# Designing a minibinder for an HPt domain-containing protein from Parazoarcus communis

Target: MQPSGMIEPVLDERLLAELYGILGEDLRGIVQQLLDQLPEQCHALHGAVAGGELLQVKKLAHSIKGGAGNLGAVALSAAAARLEMAAAGGDRAATGGLMEAVDSLAHLTEAALQRFLDERR

Starting binder: ILRAIAEIIREFRNSNPSRKGRERIKRKLRELIKEFLLEVLKYHGFDPDHVLRRLIQLYQIIKQ

In silico complex, binder last:
């Protein structure tokens, strides 16, 4: 039983349940596509952060924000938005720590989405 | 996407809300939601914050 006191949920499960009601099994393929993309996106984002390539950091973080947000991965989307804003603002020093947050939430999101799919076989 | 949304709205406006007409519009909207989500994942700059919510709301109105 999930405690009601969680401040920033990994998934917006209401959104995902609504999408499942509309799309049925087609949602599974779409979620799997996000799961397949996310490791590569995070890897590319790590490289851009390490290289100080702030325009590339902004672009990659924006993509994670949009994909995650539309599939209910609200914590990951918020972390990606913070990294995007730091990059857009030229705050190179902040990007390392924000990247670590994105990385951690990407792993939690992958586990949570896999569990969501497994529950709806 | 925007053109497809306009076409669905026009079709809903023109159809008398028969059961068959509603079912056809629901199928089109389902496909549009699917295509939208795939495009968000494919096109790494698309910023769709209200589009999905609007599509879901329209689907719920139409489904009865």
């Amino acid at each position: 039983m999930q405690p009601s006191g969680m401040i920033e949920p990994v998934l917006d499960e209401r959104l995902l349940a609504e999408l499942y009601g509309i799309l049925g099994e087609d949602l599974r393929g779409i979620v799997q596509q996000l799961l397949d993309q996310l490791p590569e996106q995070c890897h590319a984002l790590h490289g851009a952060v390490a290289g100080g390539e702030l325009l590339q950091v902004k672009k990659l973080a924006h993509s994670i924000k949009g994909g995650a947000g539309n599939l209910g991965a609200v914590a990951l989307s918020a972390a990606a938005a913070r990294l995007e804003m730091a990059a857009a603002g030229g705050d190179r020093a902040a990007t390392g720590g924000l990247m670590e947050a994105v990385d951690s939430l990407a792993h939690l999101t992958e586990a949570a989405l896999q569990r969501f799919l497994d529950e709806r076989r | 996407i925007l053109r497809a949304i306009a076409e669905i709205i026009r079709e809903f406006r023109n159809s008398n809300p028969s059961r068959k007409g509603r079912e056809r519009i629901k199928r089109k909207l389902r496909e549009l939601i699917k295509e939208f989500l795939l495009e968000v994942l494919k096109y790494h700059g698309f910023d769709p914050d209200h589009v999905l919510r609007r599509l879901i709301q329209l689907y719920q109105i139409i489904k009865q």

Every structure and binding outcome here is a computed prediction, not a measurement.

## Variant 1

What follows from changing the binder's arginine 30 to glutamate, isoleucine 33 to proline and glutamine 60 to glutamate?

Result: Binding is far less likely, by the model, and no reliable pose emerges. On binder helix 2, Arg30 and Ile33 originally cover target Ile22 and Leu23, with Arg30 also pairing with target Asp26. Glutamate could repel that aspartate, and proline could disrupt the helix. The starting design remains the current lead.

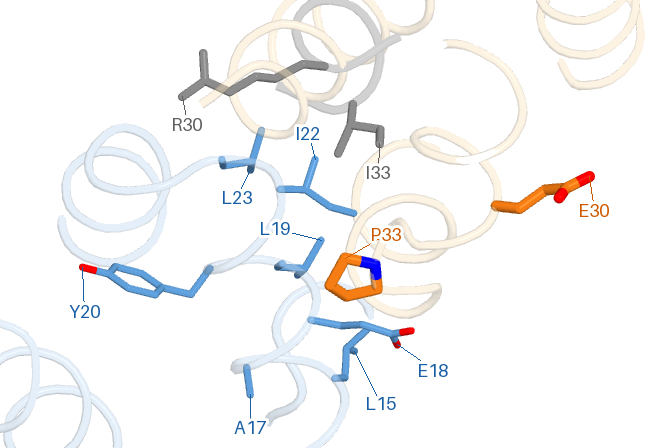
Arginine 30 to glutamate and isoleucine 33 to proline, overlaid on the earlier pose near target Ile22 and Leu23, with old side chains gray, new ones orange and target residues blue. These views use one predicted model apiece and draw its polar contacts as dashes; a bond that most other predictions lack is treated as absent in the text.

## Variant 2

How does the binder fare with lysine 42 to arginine and phenylalanine 46 to aspartate?

Result: The model rates it more likely to bind, making it the current lead. In the binder's loop, Phe46 only grazes target His62, whereas Asp46 packs against it and forms a hydrogen bond, although binder Gly45 loses its own. Arg42 brushes target Gln33. Either edit could be responsible.

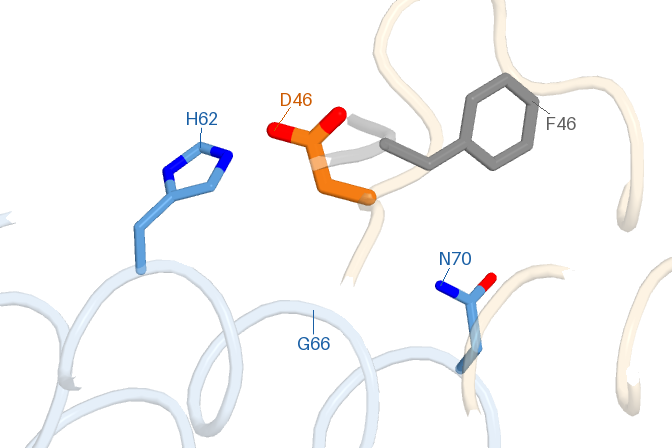
Phenylalanine 46 to aspartate, near target His62.

## Variant 3

What about isoleucine 33 to tyrosine, leucine 38 to aspartate and aspartate 47 to phenylalanine?

Result: This variant is much less likely to bind, by the model, and cannot be placed reliably. Binder Leu38 normally rests on target Ile30, probably a poor neighbor for a charge, while tyrosine may crowd target Ile22 and Leu23.

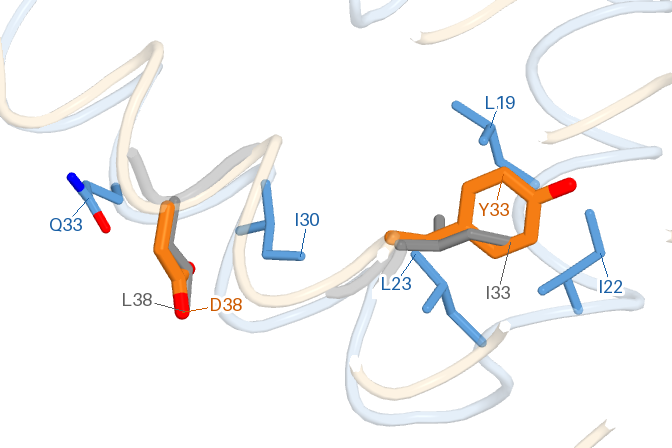
Isoleucine 33 to tyrosine and leucine 38 to aspartate, near target Ile22, Leu23 and Ile30.

## Variant 4

What happens with lysine 26 to leucine, aspartate 49 to proline and leucine 52 to alanine?

Result: Predicted binding becomes more likely, and this is now the current lead. Unlike Asp49, the binder's Pro49 reaches target Lys65 and Gly69 and forms a backbone hydrogen bond with target Asn70. Binder Pro48 and Ala52 also gain backbone bonds to Asn70, while position 26 makes no lasting contact. A stiffer loop and a smaller helix 3 side chain may together allow a closer fit.

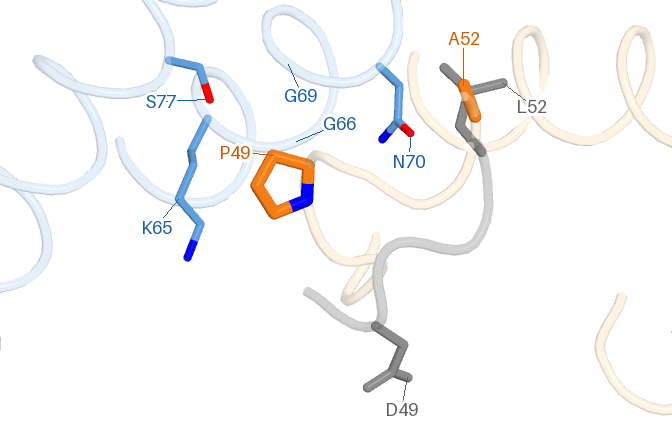
Aspartate 49 to proline and leucine 52 to alanine near target Lys65, Gly69 and Asn70, with the old binder overlaid on the new pose.

## Variant 5

What does leucine 37 to arginine do?

Result: By the model, it makes binding far less likely, leaving no dependable pose. From helix 2, binder Leu37 fits among target Leu19, Ile30, Asn70 and Leu71. This largely hydrophobic site probably cannot accommodate a long, charged side chain.

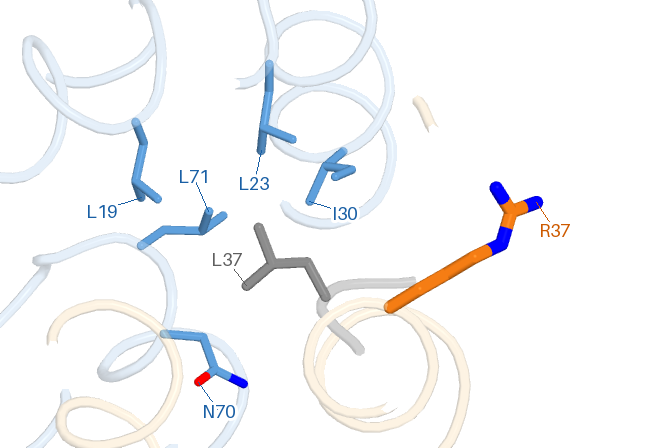
Leucine 37 to arginine, among target Leu19, Ile30 and Leu71.

## Variant 6

How do valine 40 to isoleucine, alanine 52 to methionine and isoleucine 56 to lysine compare with the current lead?

Result: The binder is less likely to bind, by the model, and its pose shifts. Ile40 packs more fully on target Gly66 and Asn70, but helix 3 loses contacts: Met52 leaves target Asn70, and Lys56 abandons target Leu15, Glu18, Leu19 and Ile22. These losses plausibly outweigh the gain.

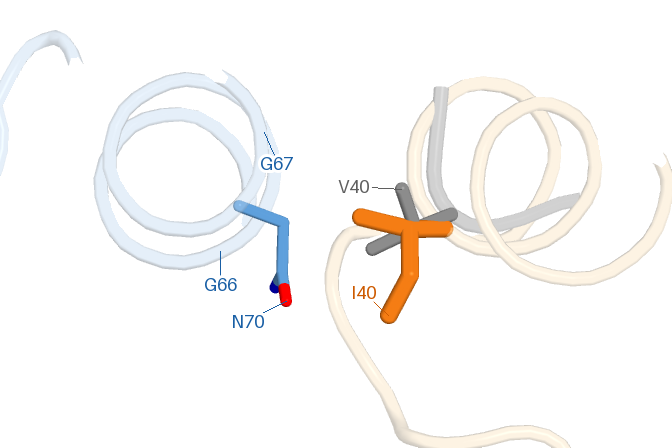
Valine 40 to isoleucine, near target Gly66 and Asn70.

## Variant 7

What comes of arginine 30 to phenylalanine, phenylalanine 36 to serine and leucine 41 to serine?

Result: The model finds binding far less likely and settles on no trustworthy pose. Binder Leu41 ordinarily nestles among target Ile30, Gln33, Leu34, Gln37, Gly67 and Leu71, while Phe36 covers target Asn70. Small, polar serines probably leave both sites underfilled.

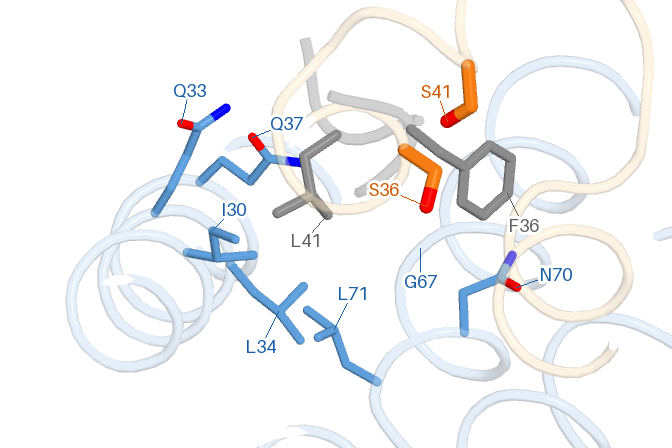
Leucine 41 to serine and phenylalanine 36 to serine, overlaid on the earlier pose near target Leu34, Asn70 and Leu71.

## Variant 8

What is the effect of leucine 41 to tyrosine?

Result: The predicted likelihood of binding falls sharply. Binder Tyr41 keeps target Gln33 and Gln37 but loses Ile30, Leu34, Gly67 and Leu71. Its ring seems too large for the pocket, and new polar contacts elsewhere on helix 2 do not compensate.

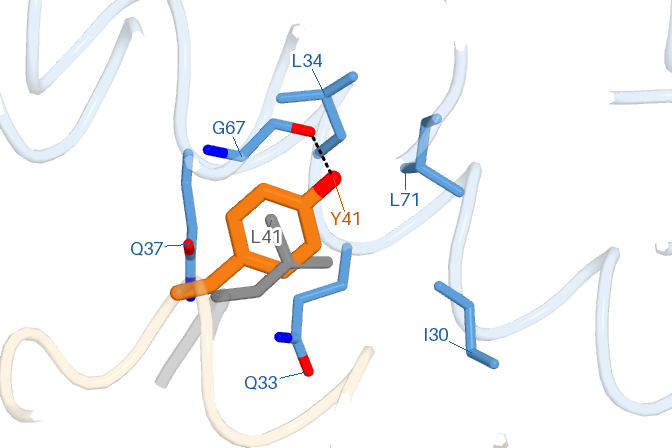
Leucine 41 to tyrosine, near target Ile30, Gln33, Leu34 and Gln37.

## Variant 9

How does the model judge histidine 44 to tyrosine with tyrosine 59 to threonine?

Result: It judges binding much less likely. The binder's Tyr44 keeps target Ser63 and adds Lys59, and its Thr59 still touches target Ile22. However, binder Pro49 and Val51 lose backbone bonds to target Asn70, suggesting an indirect disturbance of the loop.

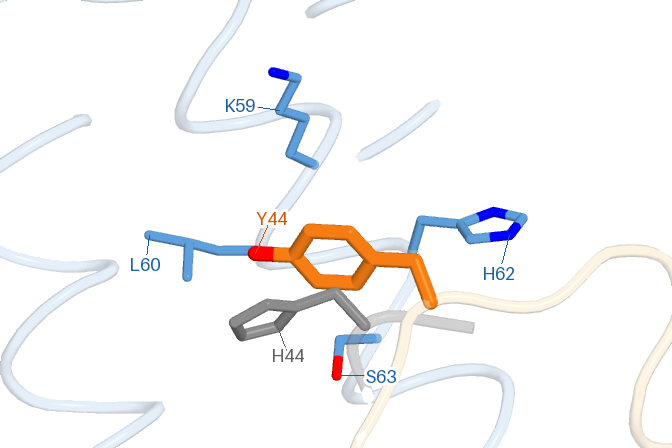
Histidine 44 to tyrosine, near target Lys59 and Ser63.

## Variant 10

What follows from phenylalanine 36 to leucine, aspartate 46 to glutamate and isoleucine 56 to leucine?

Result: These edits leave the binder far less likely to bind, by the model. Glu46 moves against target His62, but Leu36 loses target Asn70, Leu56 loses target Leu15, and binder Pro49 lifts off target Lys65 and Gly69. Side-chain shape seems to matter even when the chemistry is similar.

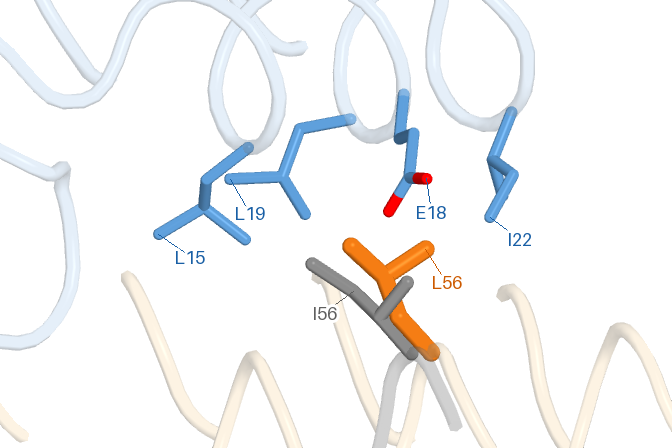
Isoleucine 56 to leucine, near target Leu15, Leu19 and Ile22.

## Variant 11

What about arginine 30 to asparagine with phenylalanine 36 to methionine?

Result: Modelled binding is far less likely. Binder Asn30 still hydrogen-bonds to the backbone of target Ile22 but no longer packs against it, and Met36 only skims target Asn70. Arginine's long stem and phenylalanine's flat ring may supply the missing surface.

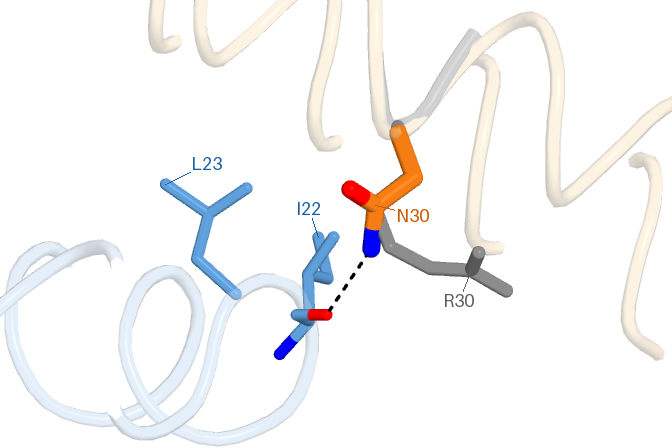
Arginine 30 to asparagine, near target Ile22 and Leu23.

## Variant 12

What happens with arginine 30 to glycine, leucine 37 to glutamine and aspartate 46 to phenylalanine?

Result: The model makes binding far less likely, with no convincing pose. Glycine removes the side chain covering target Ile22, and glutamine brings a polar amide toward target Leu19, Ile30 and Leu71. Either could be costly.

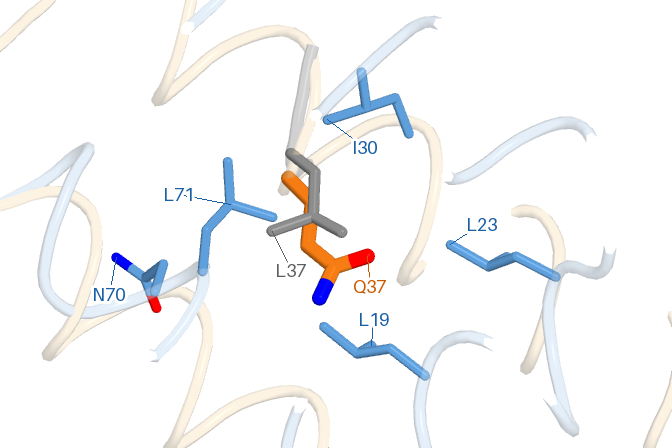
Leucine 37 to glutamine, overlaid on the earlier pose near target Leu19, Ile30 and Leu71.

## Variant 13

What does aspartate 46 to serine do?

Result: Binding is about equally likely, by the model, and the current lead stays. Both binder residues merely brush target His62, so a charge here appears dispensable.

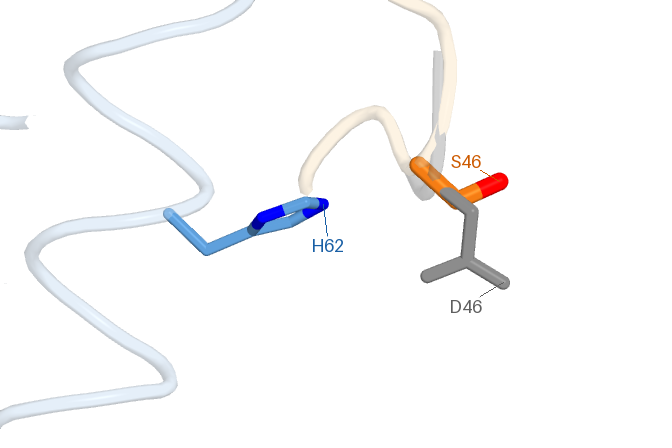
Aspartate 46 to serine, near target His62.

## Variant 14

How do isoleucine 33 to phenylalanine, phenylalanine 36 to tyrosine and arginine 42 to histidine fare?

Result: Together they make predicted binding much less likely. Tyr36 and His42 gain hydrogen bonds to target Asn70 and Gln33 respectively. However, Phe33 trades target Leu23 for Leu19, and binder Pro48 loses its bond to Asn70. Added hydrogen bonds apparently cannot offset the altered fit.

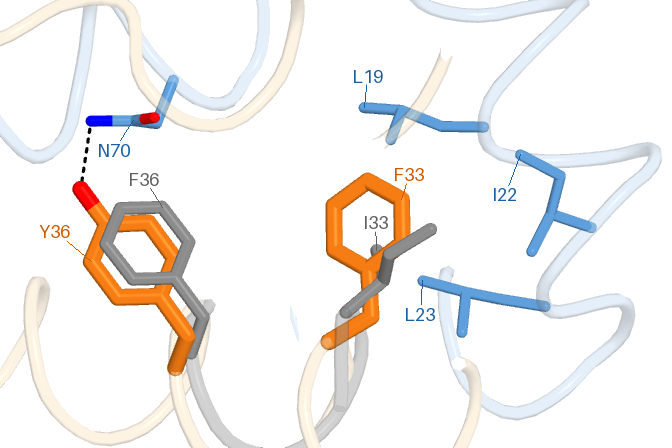
Isoleucine 33 to phenylalanine and phenylalanine 36 to tyrosine, near target Leu19, Ile22 and Asn70.

## Variant 15

What is the effect of isoleucine 56 to valine?

Result: The binder is more likely to bind, by the model, and becomes the current lead. Val56 retains target Leu15, Glu18, Leu19 and Ile22, while binder Arg30 regains a hydrogen bond to the target's Leu23 backbone and a salt bridge with its Asp26. The shorter branched side chain may let the helices settle better.

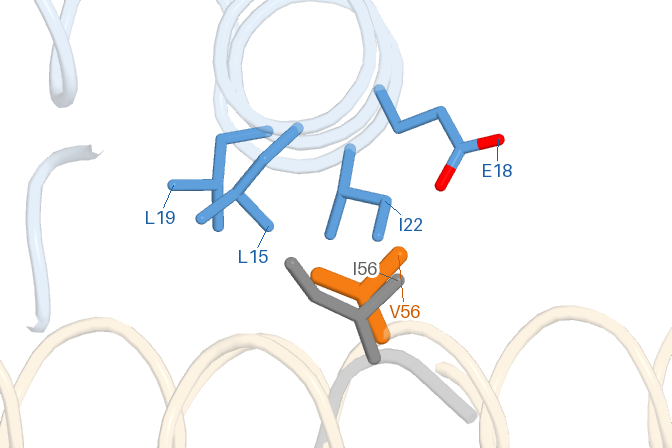
Isoleucine 56 to valine, among target Leu15, Glu18, Leu19 and Ile22.

## Variant 16

What comes of proline 49 to valine with arginine 53 to lysine?

Result: Binding becomes far less likely in the model. Binder Val49 keeps target Gly69 but loses Lys65 and the backbone bond with Asn70. On helix 3, Arg53 forms a salt bridge with target Asp12 and packs on Leu15, whereas Lys53 hardly reaches either. Both losses may contribute.

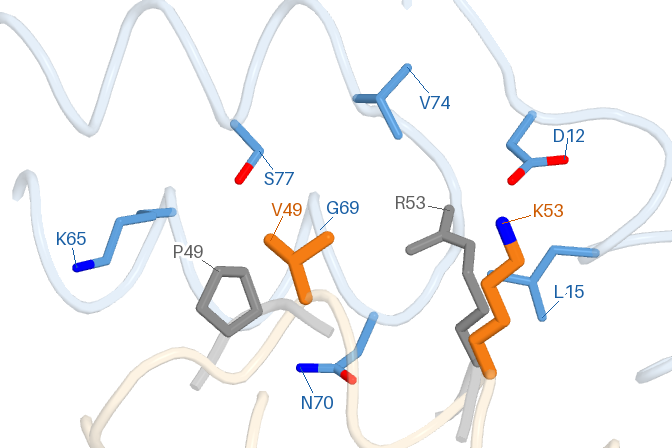
Proline 49 to valine and arginine 53 to lysine, near target Asp12, Leu15, Gly69 and Asn70.

## Variant 17

What does alanine 52 to phenylalanine do?

Result: By the model, the variant is much less likely to bind. Binder Phe52 reaches target Leu19 but gives up Asn70, as does binder Phe36, and Arg30 loses its salt bridge. The bulky ring probably pries the surfaces apart.

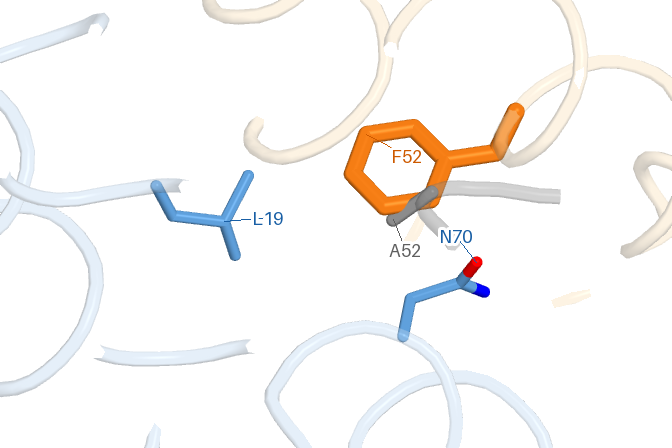
Alanine 52 to phenylalanine, near target Leu19 and Asn70.

## Variant 18

How does valine 40 to isoleucine fare alone?

Result: The predicted likelihood of binding is essentially unchanged, so the current lead stays. This helix 2 position exchanges contact with target Gly66 for Asn70, apparently an even trade.

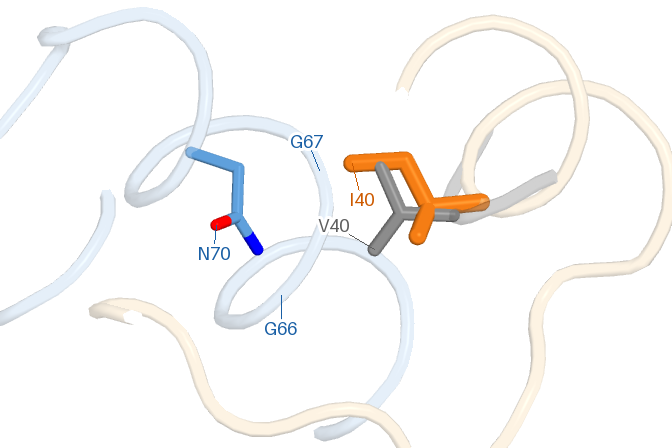
Valine 40 to isoleucine, near target Gly66 and Asn70.

## What this target wants

The best design is variant 15, which carries forward the edits of variants 2 and 4. By the model, it is far more likely to bind than the starting design.

Final binder: ILRAIAEIIREFRNSNPSRKGRERILRKLRELIKEFLLEVLRYHGDDPPHVARRLVQLYQIIKQ

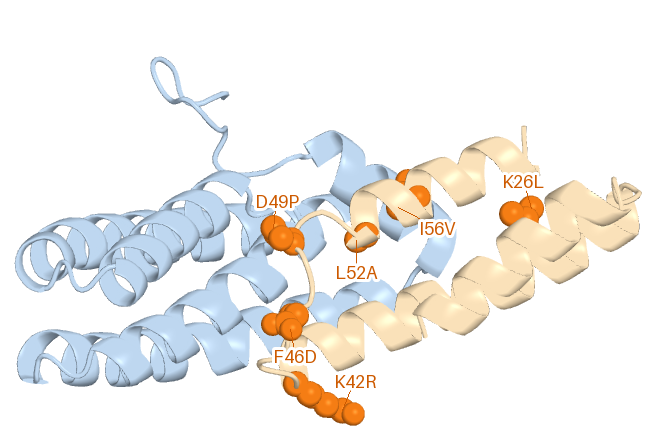
The final complex, with the target pale blue, the binder pale orange and side chains that differ from the start as orange spheres.

The predictions favor leucines at binder positions 37 and 41, filling the hydrophobic surface around target Ile30 and Leu71. They favor compact Val56 against target Leu15, Leu19 and Ile22, and small Ala52 where the binder's backbone meets target Asn70. Evidence from combined edits also supports binder Pro49 and Phe36 beside Asn70, Ile33 on target Ile22 and Leu23, and Arg30 and Arg53 reaching target Asp26 and Asp12.

Binder positions 40 and 46 tolerate modest changes. The predictions argue against a charge at 37, a bulky ring at 41 or 52, and edits that pull the loop away from target Asn70.